# Redesigning the Face of a Two-Helix Minibinder, One Round at a Time

## The starting design

The target was a hemerythrin domain-containing protein from an unclassified Sphingomonas, and the binder was an 87-residue minibinder.

Target sequence: MSHHSLERLIGDHRRIVALATALADAAVDPHQRPHQLRDAVDGLLEAVIPHLANGDRDIYPRLLACNDDPDARAAHDAIRRFEGAAVDWLGYGAHWHEEAIMRDRAGFAEATAQLIDQLHARMRSENELLYPLALQASAIRLRA

Starting binder sequence: MSIEDFEIDENDTEEEKKEKEILEATYNVEELIKLSYLLMKLEIKSILRKGNSEESKEKIKKIIASFIKFLEVMLPLLKNDIAEVLN

Modelled complex:
């Protein structure tokens, strides 16, 4: 069904990093209003959730089926570590509506920082391990 | 240089199409490396913000080692792509 390319996946990562950086900065800025913070959350969720779901649905099951690669154990461990990330981001989005942010600004900033750290770790593992393996396994291609 | 420089033109010979495909692959690998370096720096910054401990130093060493191992995998791919263009 969906065909994923390294070009598109890299583009996703670039956009997600920019949005995540902006949100992380905004989350600790006392001049940012809850409405502005919620808009930044919505923008990041729109980029992150489809990206994670596409990987989990369309790419990583193929890598889990491959046992011939020397790095198969590392790939399996990484995929298992990131299991549930899309659900975590969905729960974050459902919990941190504008009023919730207003009532618990410190909790919002902590939850945001924790999820962004996990997202950076996943994207780095994807770039350094999972996407190279996916290219070798023909689970993704270089160009759309 | 931009990704559009590698778009296949209807007037390209088969050799020109092959060359463009190889150069595009090289460009995508380069972009992957740049993003991985950026992500490494962001992770190290986050770790240092949380404190300077022996545990933090070990995490940073592992992150750097992982990036270096990734480069060791990717550099031969770039070398092979260049050789294919030249042949």
């Amino acid at each position: 069904m969906s065909h994923h390319s390294l070009e598109r996946l890299i583009g996703d990562h670039r956009r997600i990093v920019a949005l995540a950086t902006a949100l992380a900065d905004a989350a600790v800025d006392p001049h940012q209003r809850p409405h502005q913070l919620r808009d930044a959350v919505d923008g990041l969720l729109e980029a992150v959730i489809p990206h994670l779901a596409n990987g989990d649905r369309d790419i990583y099951p193929r890598l889990l089926a491959c046992n011939d690669d020397p790095d198969a154990r590392a790939a399996h461990d990484a995929i298992r570590r990131f299991e549930g990330a899309a659900v975590d981001w969905l729960g974050y989005g459902a919990h941190w509506h504008e009023e919730a942010i207003m009532r618990d600004r410190a909790g919002f900033a902590e939850a945001t920082a924790q999820l962004i750290d996990q997202l950076h770790a996943r994207m780095r593992s994807e770039n350094e391990l999972l996407y190279p393996l996916a290219l070798q396994a023909s689970a993704i291609r270089l160009r759309a | 240089m931009s990704i559009e420089d590698f778009e296949i033109d209807e007037n390209d010979t088969e050799e020109e199409k092959k060359e463009k495909e190889i150069l595009e692959a090289t460009y995508n690998v380069e972009e992957l490396i740049k993003l991985s370096y950026l992500l490494m720096k962001l992770e190290i910054k986050s770790i240092l913000r949380k404190g300077n401990s022996e545990e933090s130093k070990e995490k940073i060493k592992k992150i750097i080692a992982s990036f270096i191992k990734f480069l060791e995998v990717m550099l031969p791919l770039l070398k092979n792509d260049i050789a294919e263009v030249l042949n």

The binder laid two helices against a groove formed by the target's own helices and a loop near its C-terminal end. On helix 1, binder residues Leu32, Leu35, Leu39 and Leu42 formed a greasy stripe over target residues that included Leu6, Ile10, Met123 and Asn127. Charged pairs flanked it: binder Glu24 with target Arg143, Glu31 with Arg14, Glu43 with Arg124, and Lys50 with Asp117. Helix 2 added Phe67 and Phe70 against target Glu128, and Met74 against Pro132.

No one measured binding here; every structure and every effect described below was computed by a structure prediction model. Each round was compared with the template, meaning the best design so far.

## Round 1: Val73Ile

The first mutation, Val73Ile on helix 2, left predicted affinity essentially unchanged, and the template stayed as it was. Neither valine nor isoleucine made a steady contact with the target. One extra carbon on a side chain with nothing to press against probably had little to offer.

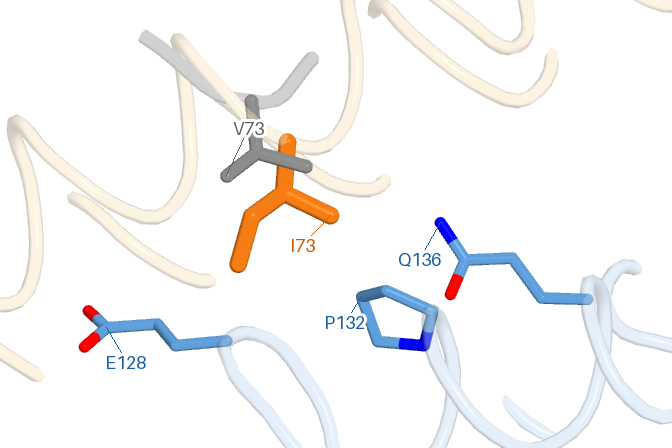
Close-up of Val73Ile near target residues Glu128, Pro132 and Gln136, with the old side chain in gray, the new one in orange and the target's residues in blue. The close-ups each come from a single predicted structure, whose polar contacts are dashed; the text goes by what most predictions agree on, which may be fewer bonds.

## Round 2: Asp81Glu

Asp81Glu, further along helix 2, brought a predicted gain in affinity and became part of the template. Asp81 had reached nothing on the target. Glu81 lay against target Leu142 and Arg143 and formed a salt bridge with Arg143. The two residues carry the same charge, so the likely reason is length: the longer side chain could reach the arginine.

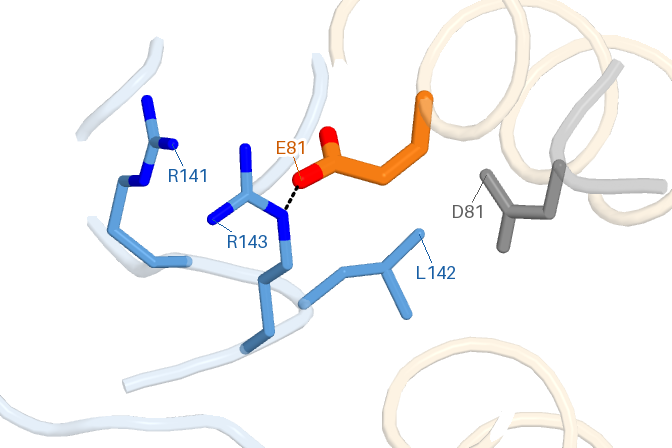
Close-up of Asp81Glu with target residues Arg141, Leu142 and Arg143, the old binder laid onto the new pose.

## Round 3: Glu24Pro + Glu31Leu

With Glu24Pro and Glu31Leu made together on helix 1, predicted binding was weaker, and the template was kept. Glu24 had packed against target Arg143 and hydrogen-bonded to the backbone of Ala144; Pro24 did neither. Leu31 still covered target Ile10 and Arg14, but the salt bridge to Arg14 was gone. Proline also fits poorly inside a helix, which may have added to the loss. The two mutations' shares cannot be separated.

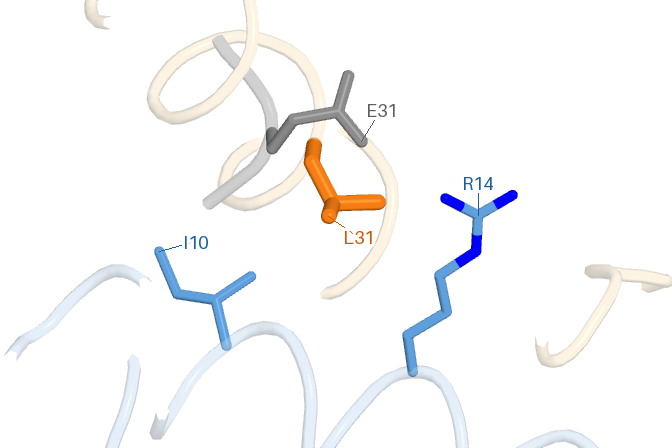
Close-up of Glu31Leu with target residues Ile10 and Arg14.

## Round 4: Phe67Tyr + Glu81Asp

This round paired Phe67Tyr with Glu81Asp, which restored the original residue at 81. Predicted affinity fell, and neither mutation was carried forward. Asp81 again lost the contacts with target Leu142 and Arg143, salt bridge included, in keeping with the idea that aspartate is too short here. Tyr67 made only slight contact with target Glu128, where Phe67 had packed, but its own effect was not isolated.

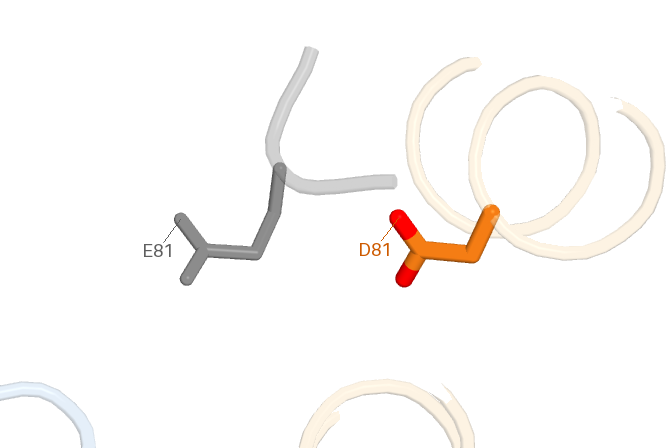
Close-up of Glu81Asp, the old binder laid onto the new pose, with no target residue close enough to be drawn.

## Round 5: Asn28Met + Phe70Trp

Asn28Met on helix 1 and Phe70Trp on helix 2 together gave a large predicted loss, so the template stood. The side chain of Asn28 had hydrogen-bonded to the backbone of target Leu142. Met28 gave that up for packing on Glu7, Leu142 and Arg143. Phe70 had nestled among target Asn127, Glu128 and Pro132, whereas Trp70 kept its packing only on Glu128 and gained a hydrogen bond to the backbone of Asn127. Perhaps the bulkier ring suited the pocket less well, though the pair leaves this open.

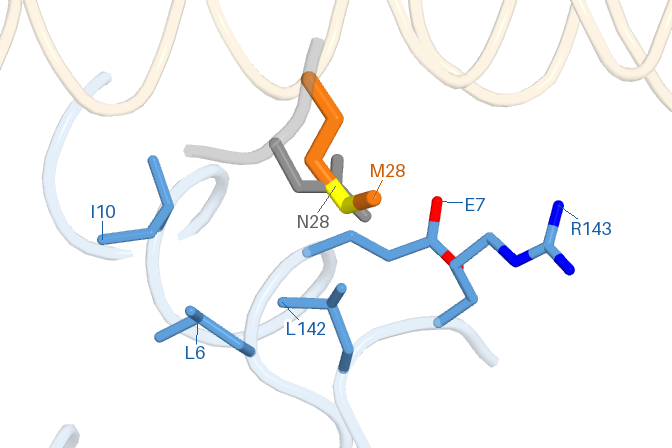
Close-up of Asn28Met with target residues Leu6, Glu7, Ile10, Leu142 and Arg143.

## Round 6: Asn28Asp + Phe70Tyr

Asn28Asp and Phe70Tyr were tried together, and predicted affinity dropped sharply; the template did not change. The model could not place this variant with confidence, so its new contacts cannot be read. Asp28 would have brought a negative charge near target Glu7, a plausible source of repulsion, but Phe70Tyr could equally have been to blame.

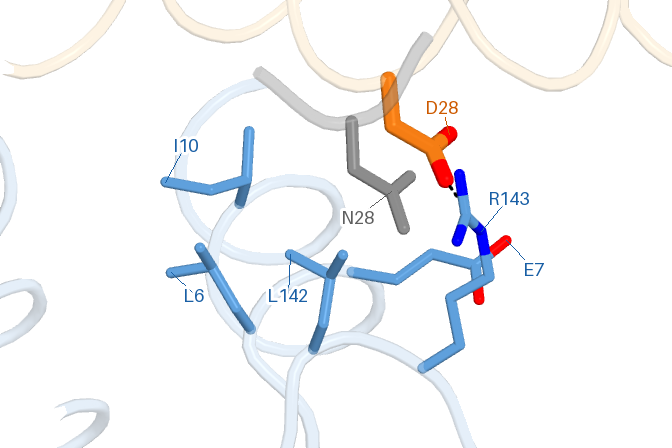
Close-up of Asn28Asp with target residues Leu6, Glu7, Ile10, Leu142 and Arg143.

## Round 7: Glu21Asp + Glu24Gln + Glu31Arg + Lys50Arg

Four helix 1 mutations, Glu21Asp, Glu24Gln, Glu31Arg and Lys50Arg, produced much weaker predicted binding, and all were dropped. Asp21 and Gln24 still touched target Arg143, but the salt bridge from position 21 and the hydrogen bond from position 24 to the backbone of Ala144 were lost. Arg50 kept the salt bridge to Asp117. At position 31, an attractive pair with target Arg14 became two positive charges side by side, probably a substantial part of the cost.

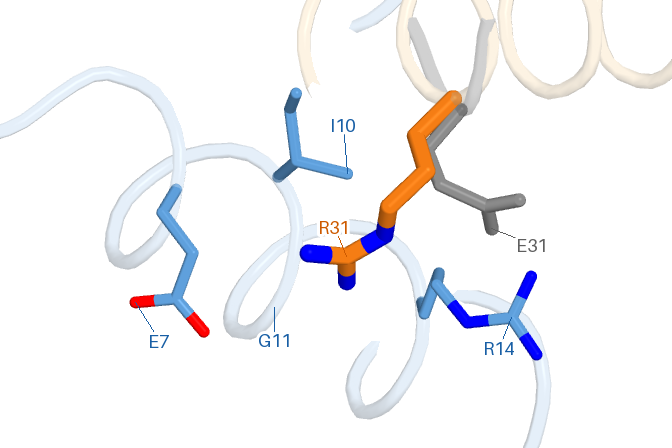
Close-up of Glu31Arg with target residues Glu7, Ile10, Gly11 and Arg14.

## Round 8: Val73Ile

Val73Ile was tested again, now in the template carrying Glu81. Predicted affinity held steady, and valine was retained. Both side chains only grazed target Pro132 and Gln136, which suggests a position at the edge of the interface.

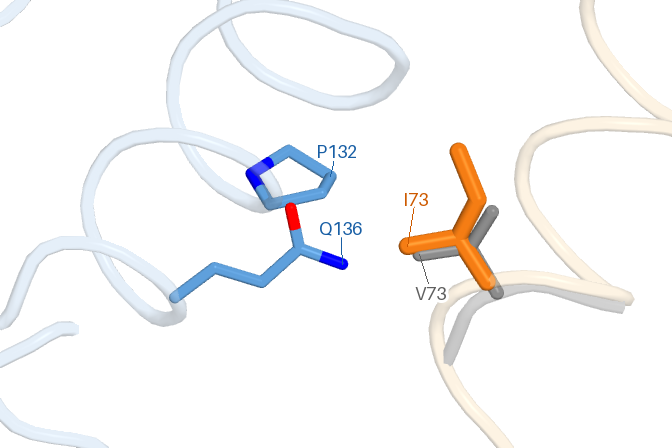
Close-up of Val73Ile with target residues Pro132 and Gln136.

## Round 9: Leu39Ile

Leu39Ile, in the middle of helix 1, came with a predicted loss, and the template kept its leucine. The contacts at the site do not explain this: Ile39 held on to target His120, Met123 and Arg124 and added Val17. Contacts disappeared elsewhere, however, including the salt bridge from binder Glu21 to Arg143 and the hydrogen bond from Glu24 to the backbone of Ala144.

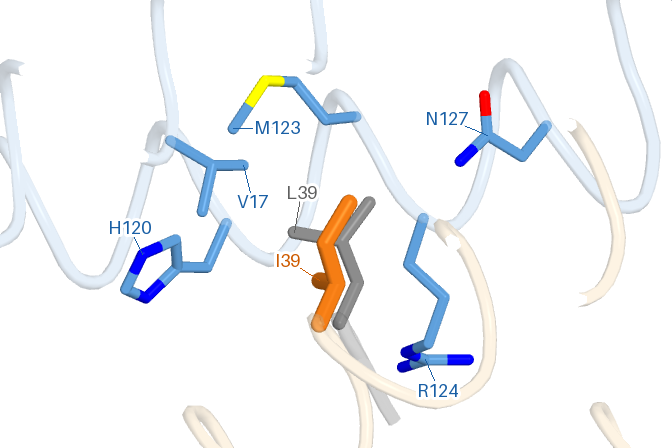
Close-up of Leu39Ile with target residues Val17, His120, Met123, Arg124 and Asn127.

## Round 10: Phe70Tyr

Made alone, Phe70Tyr caused a large fall in predicted affinity, and phenylalanine stayed in the template. Phe70 had packed on target Asn127, Glu128 and Pro132; Tyr70 gave no confidently placed complex. The mutation adds just one hydroxyl, so a polar group seems poorly tolerated at this buried contact. The result also shows that Phe70Tyr by itself could account for a drop as large as that of Round 6.

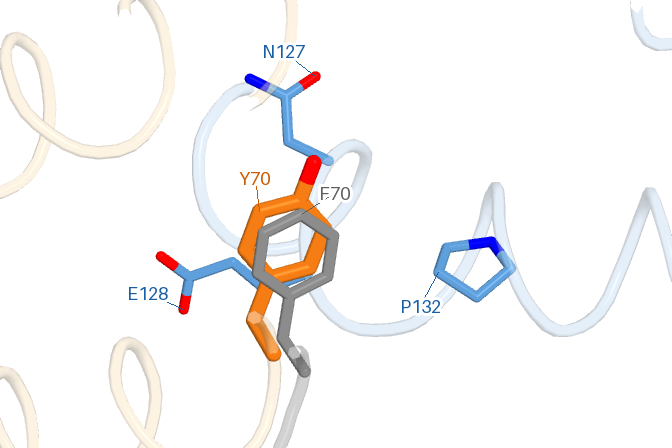
Close-up of Phe70Tyr with target residues Asn127, Glu128 and Pro132.

## Round 11: Asn28Phe + Phe70Tyr

Here Phe70Tyr was joined by Asn28Phe. Predicted binding was weaker than the template's, which was kept, though the drop was less severe than with Phe70Tyr alone. Phe28 packed on target Leu6, Glu7, Leu142 and Arg143 in place of Asn28's hydrogen bond, while Tyr70 retained Asn127 and Glu128 but lost Pro132. The added aromatic surface at 28 may have offset part of the tyrosine's cost.

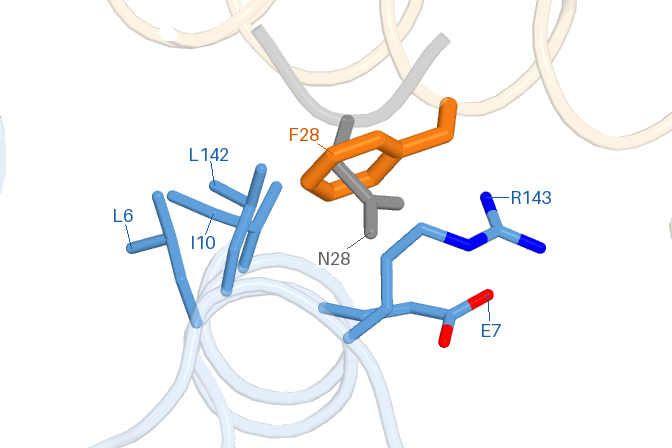
Close-up of Asn28Phe with target residues Leu6, Glu7, Ile10, Leu142 and Arg143.

## Round 12: Leu39Ser + Glu81Phe

Leu39Ser and Glu81Phe went in together, one on each helix. The predicted loss was large, and the template remained. No confident complex emerged. Serine would have put a small polar group where Leu39 had covered target His120, Met123 and Arg124, and phenylalanine could not have replaced Glu81's salt bridge to Arg143. Either change might have been enough.

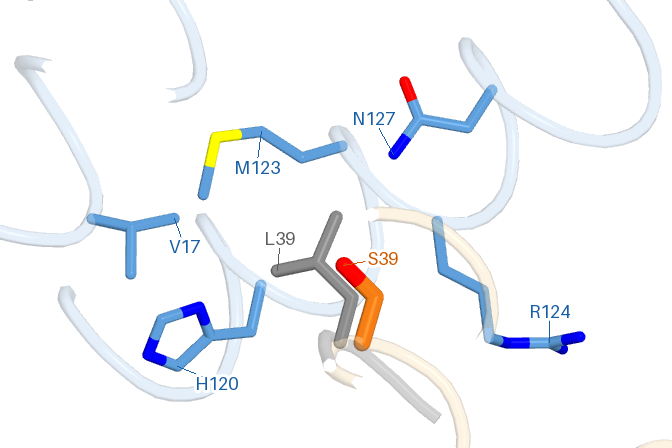
Close-up of Leu39Ser with target residues Val17, His120, Met123, Arg124 and Asn127.

## Round 13: Glu43Phe

The single mutation Glu43Phe made predicted binding far weaker, so Glu43 was kept. It had packed on target Ala121 and formed a salt bridge with Arg124. Phe43 has no charge with which to answer that arginine, the likeliest reason for the drop, although the variant had no reliable pose to confirm it.

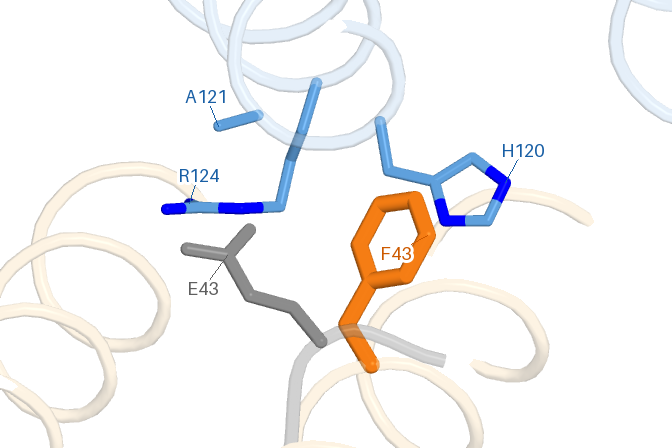
Close-up of Glu43Phe with target residues His120, Ala121 and Arg124, the variant laid onto the earlier design's pose.

## Round 14: Asn28Arg + Leu39Ile

Leu39Ile returned, this time alongside Asn28Arg. Predicted affinity rose, and both mutations entered the template. Arg28 gave up Asn28's hydrogen bond to the backbone of target Leu142 but packed on Glu7 and formed a salt bridge with it. Ile39 touched the same four target residues as in Round 9. Since Leu39Ile alone had been predicted to weaken binding, the gain probably depended on Arg28 and its opposite charge to Glu7.

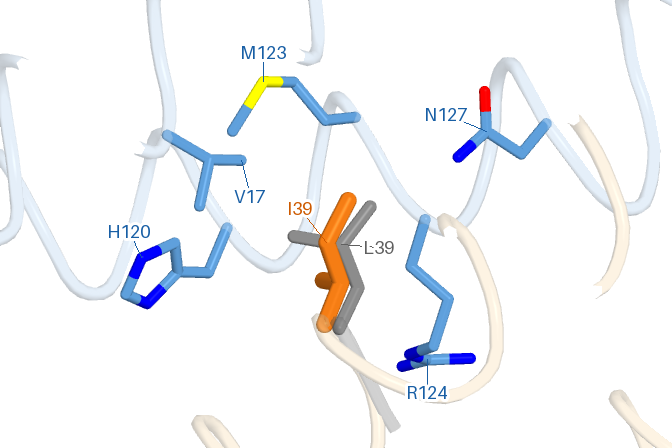
Close-up of Leu39Ile with target residues Val17, His120, Met123, Arg124 and Asn127.

## Round 15: Arg28Phe + Leu35Asn + Ile39Lys + Lys50Ser

Arg28Phe, Leu35Asn, Ile39Lys and Lys50Ser all fell on helix 1. Together they brought a steep predicted loss, and none was kept. The model offered no trustworthy pose. The set removed the charged partners of target Glu7 and Asp117 and placed polar side chains at two greasy positions, with Lys39 also bringing positive charge towards Arg124. Which mutation cost most is unknown.

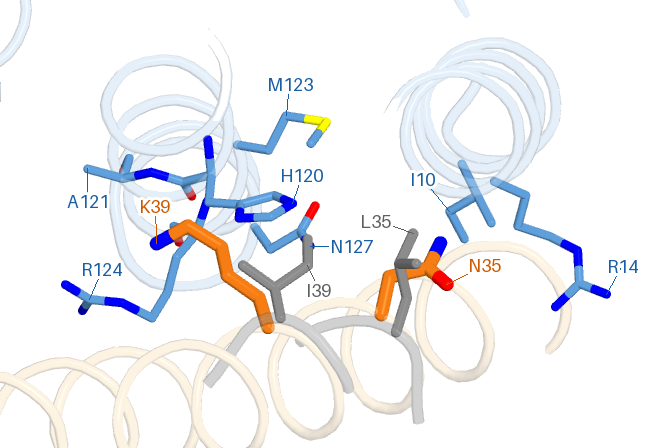
Close-up of Ile39Lys and Leu35Asn with target residues Ile10, Arg14, His120, Ala121, Met123, Arg124 and Asn127, the variant laid onto the earlier design's pose.

## Round 16: Val73Ile

A third test of Val73Ile, in the newer template, again made no real difference to predicted affinity, and Val73 stayed. Isoleucine added only a faint touch on target Glu128 to those on Pro132 and Gln136, so the site still looked peripheral.

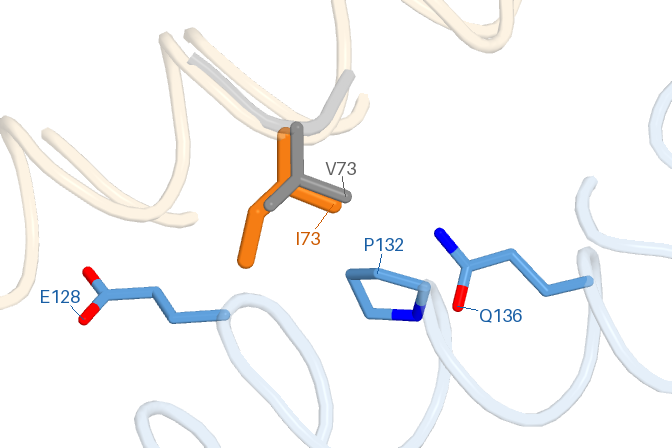
Close-up of Val73Ile with target residues Glu128, Pro132 and Gln136.

## Round 17: Leu35Ile + Arg49Lys + Met74Ile + Leu77Val

Four conservative mutations, Leu35Ile, Arg49Lys, Met74Ile and Leu77Val, were combined. Predicted binding was stronger, and all four joined the template. Ile35 packed on target His13 and Arg14, where Leu35 had met Ile10 and His13. Ile74 kept Pro132; Val77 kept Leu135 and Gln136 but let go of Pro132. Residue 49 touched nothing before or after. These modest shifts do not clearly explain the gain, and no single mutation can claim it.

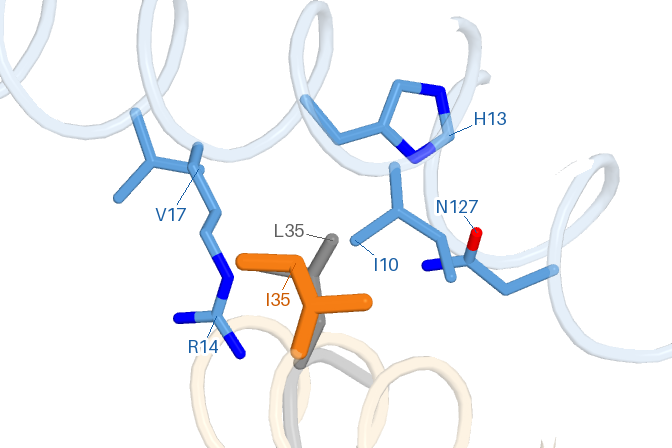
Close-up of Leu35Ile with target residues Ile10, His13, Arg14, Val17 and Asn127.

## Round 18: Glu31Arg + Glu43Val + Lys50Pro + Glu81Asp

The last set was Glu31Arg, Glu43Val, Lys50Pro and Glu81Asp. Predicted affinity fell steeply, and the template was left alone. All four positions had held salt bridges, to target Arg14, Arg124, Asp117 and Arg143 in turn. The mutations reversed, removed or shortened those charges, which probably explains much of the loss, though without a confident pose the shares stay unknown.

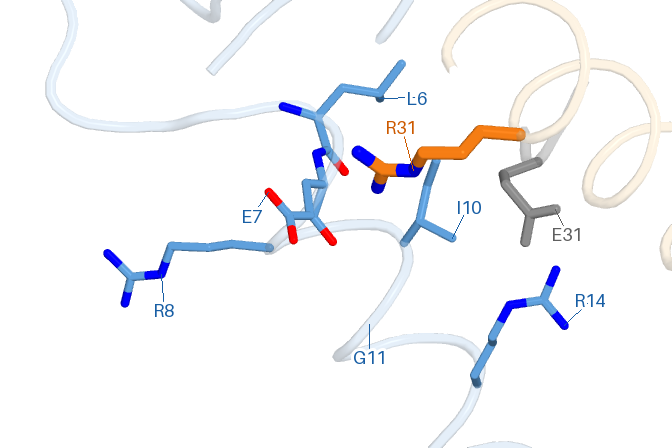
Close-up of Glu31Arg with target residues Leu6, Glu7, Arg8, Ile10, Gly11 and Arg14, the variant laid onto the earlier design's pose.

## The final design

The best design overall was the template from Round 17, with a large predicted gain over the start. It carried Asn28Arg, Leu35Ile, Leu39Ile, Arg49Lys, Met74Ile, Leu77Val and Asp81Glu.

Final binder sequence: MSIEDFEIDENDTEEEKKEKEILEATYRVEELIKISYLIMKLEIKSILKKGNSEESKEKIKKIIASFIKFLEVILPVLKNEIAEVLN

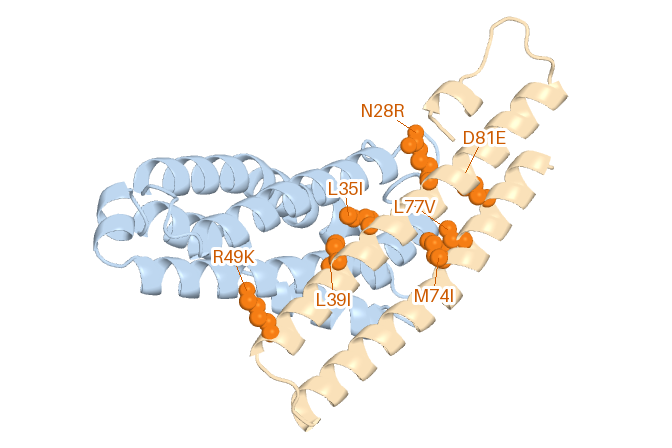
The whole final complex, with the target in pale blue, the binder in pale orange and the side chains that differ from the start as orange spheres.

## What this target wants from a binder

The predictions favor a greasy stripe on helix 1 framed by well-matched charges. Binder positions 32, 35, 39 and 42 supply the stripe, over target residues from Leu6 to Val17 and from His120 to Asn127. Leucine or isoleucine was modelled well at 35 and 39, though the better choice seemed to depend on the rest of the design. Polar replacements there appeared only in sets that scored much worse.

Around the stripe, the target's arginines call for acidic partners: Glu43 for Arg124, Glu31 for Arg14, and Glu21 and Glu81 for Arg143. The evidence is clearest at 43, where phenylalanine alone was costly, and at 81, where glutamate alone helped and aspartate appeared too short. Arginine at 31 is best avoided, although it was only tested in company. Target Glu7 and Asp117 want positive charge, from Arg28 and from residue 50, where lysine and arginine both made the salt bridge.

On helix 2, position 70 calls for phenylalanine: tyrosine alone was predicted to be very costly, and tryptophan fared badly in its one pairing. Ile74 and Val77 suit the neighboring greasy patch, while position 73 offers little either way. Proline within helix 1 is a poor bet, having appeared only in sets that lost predicted affinity.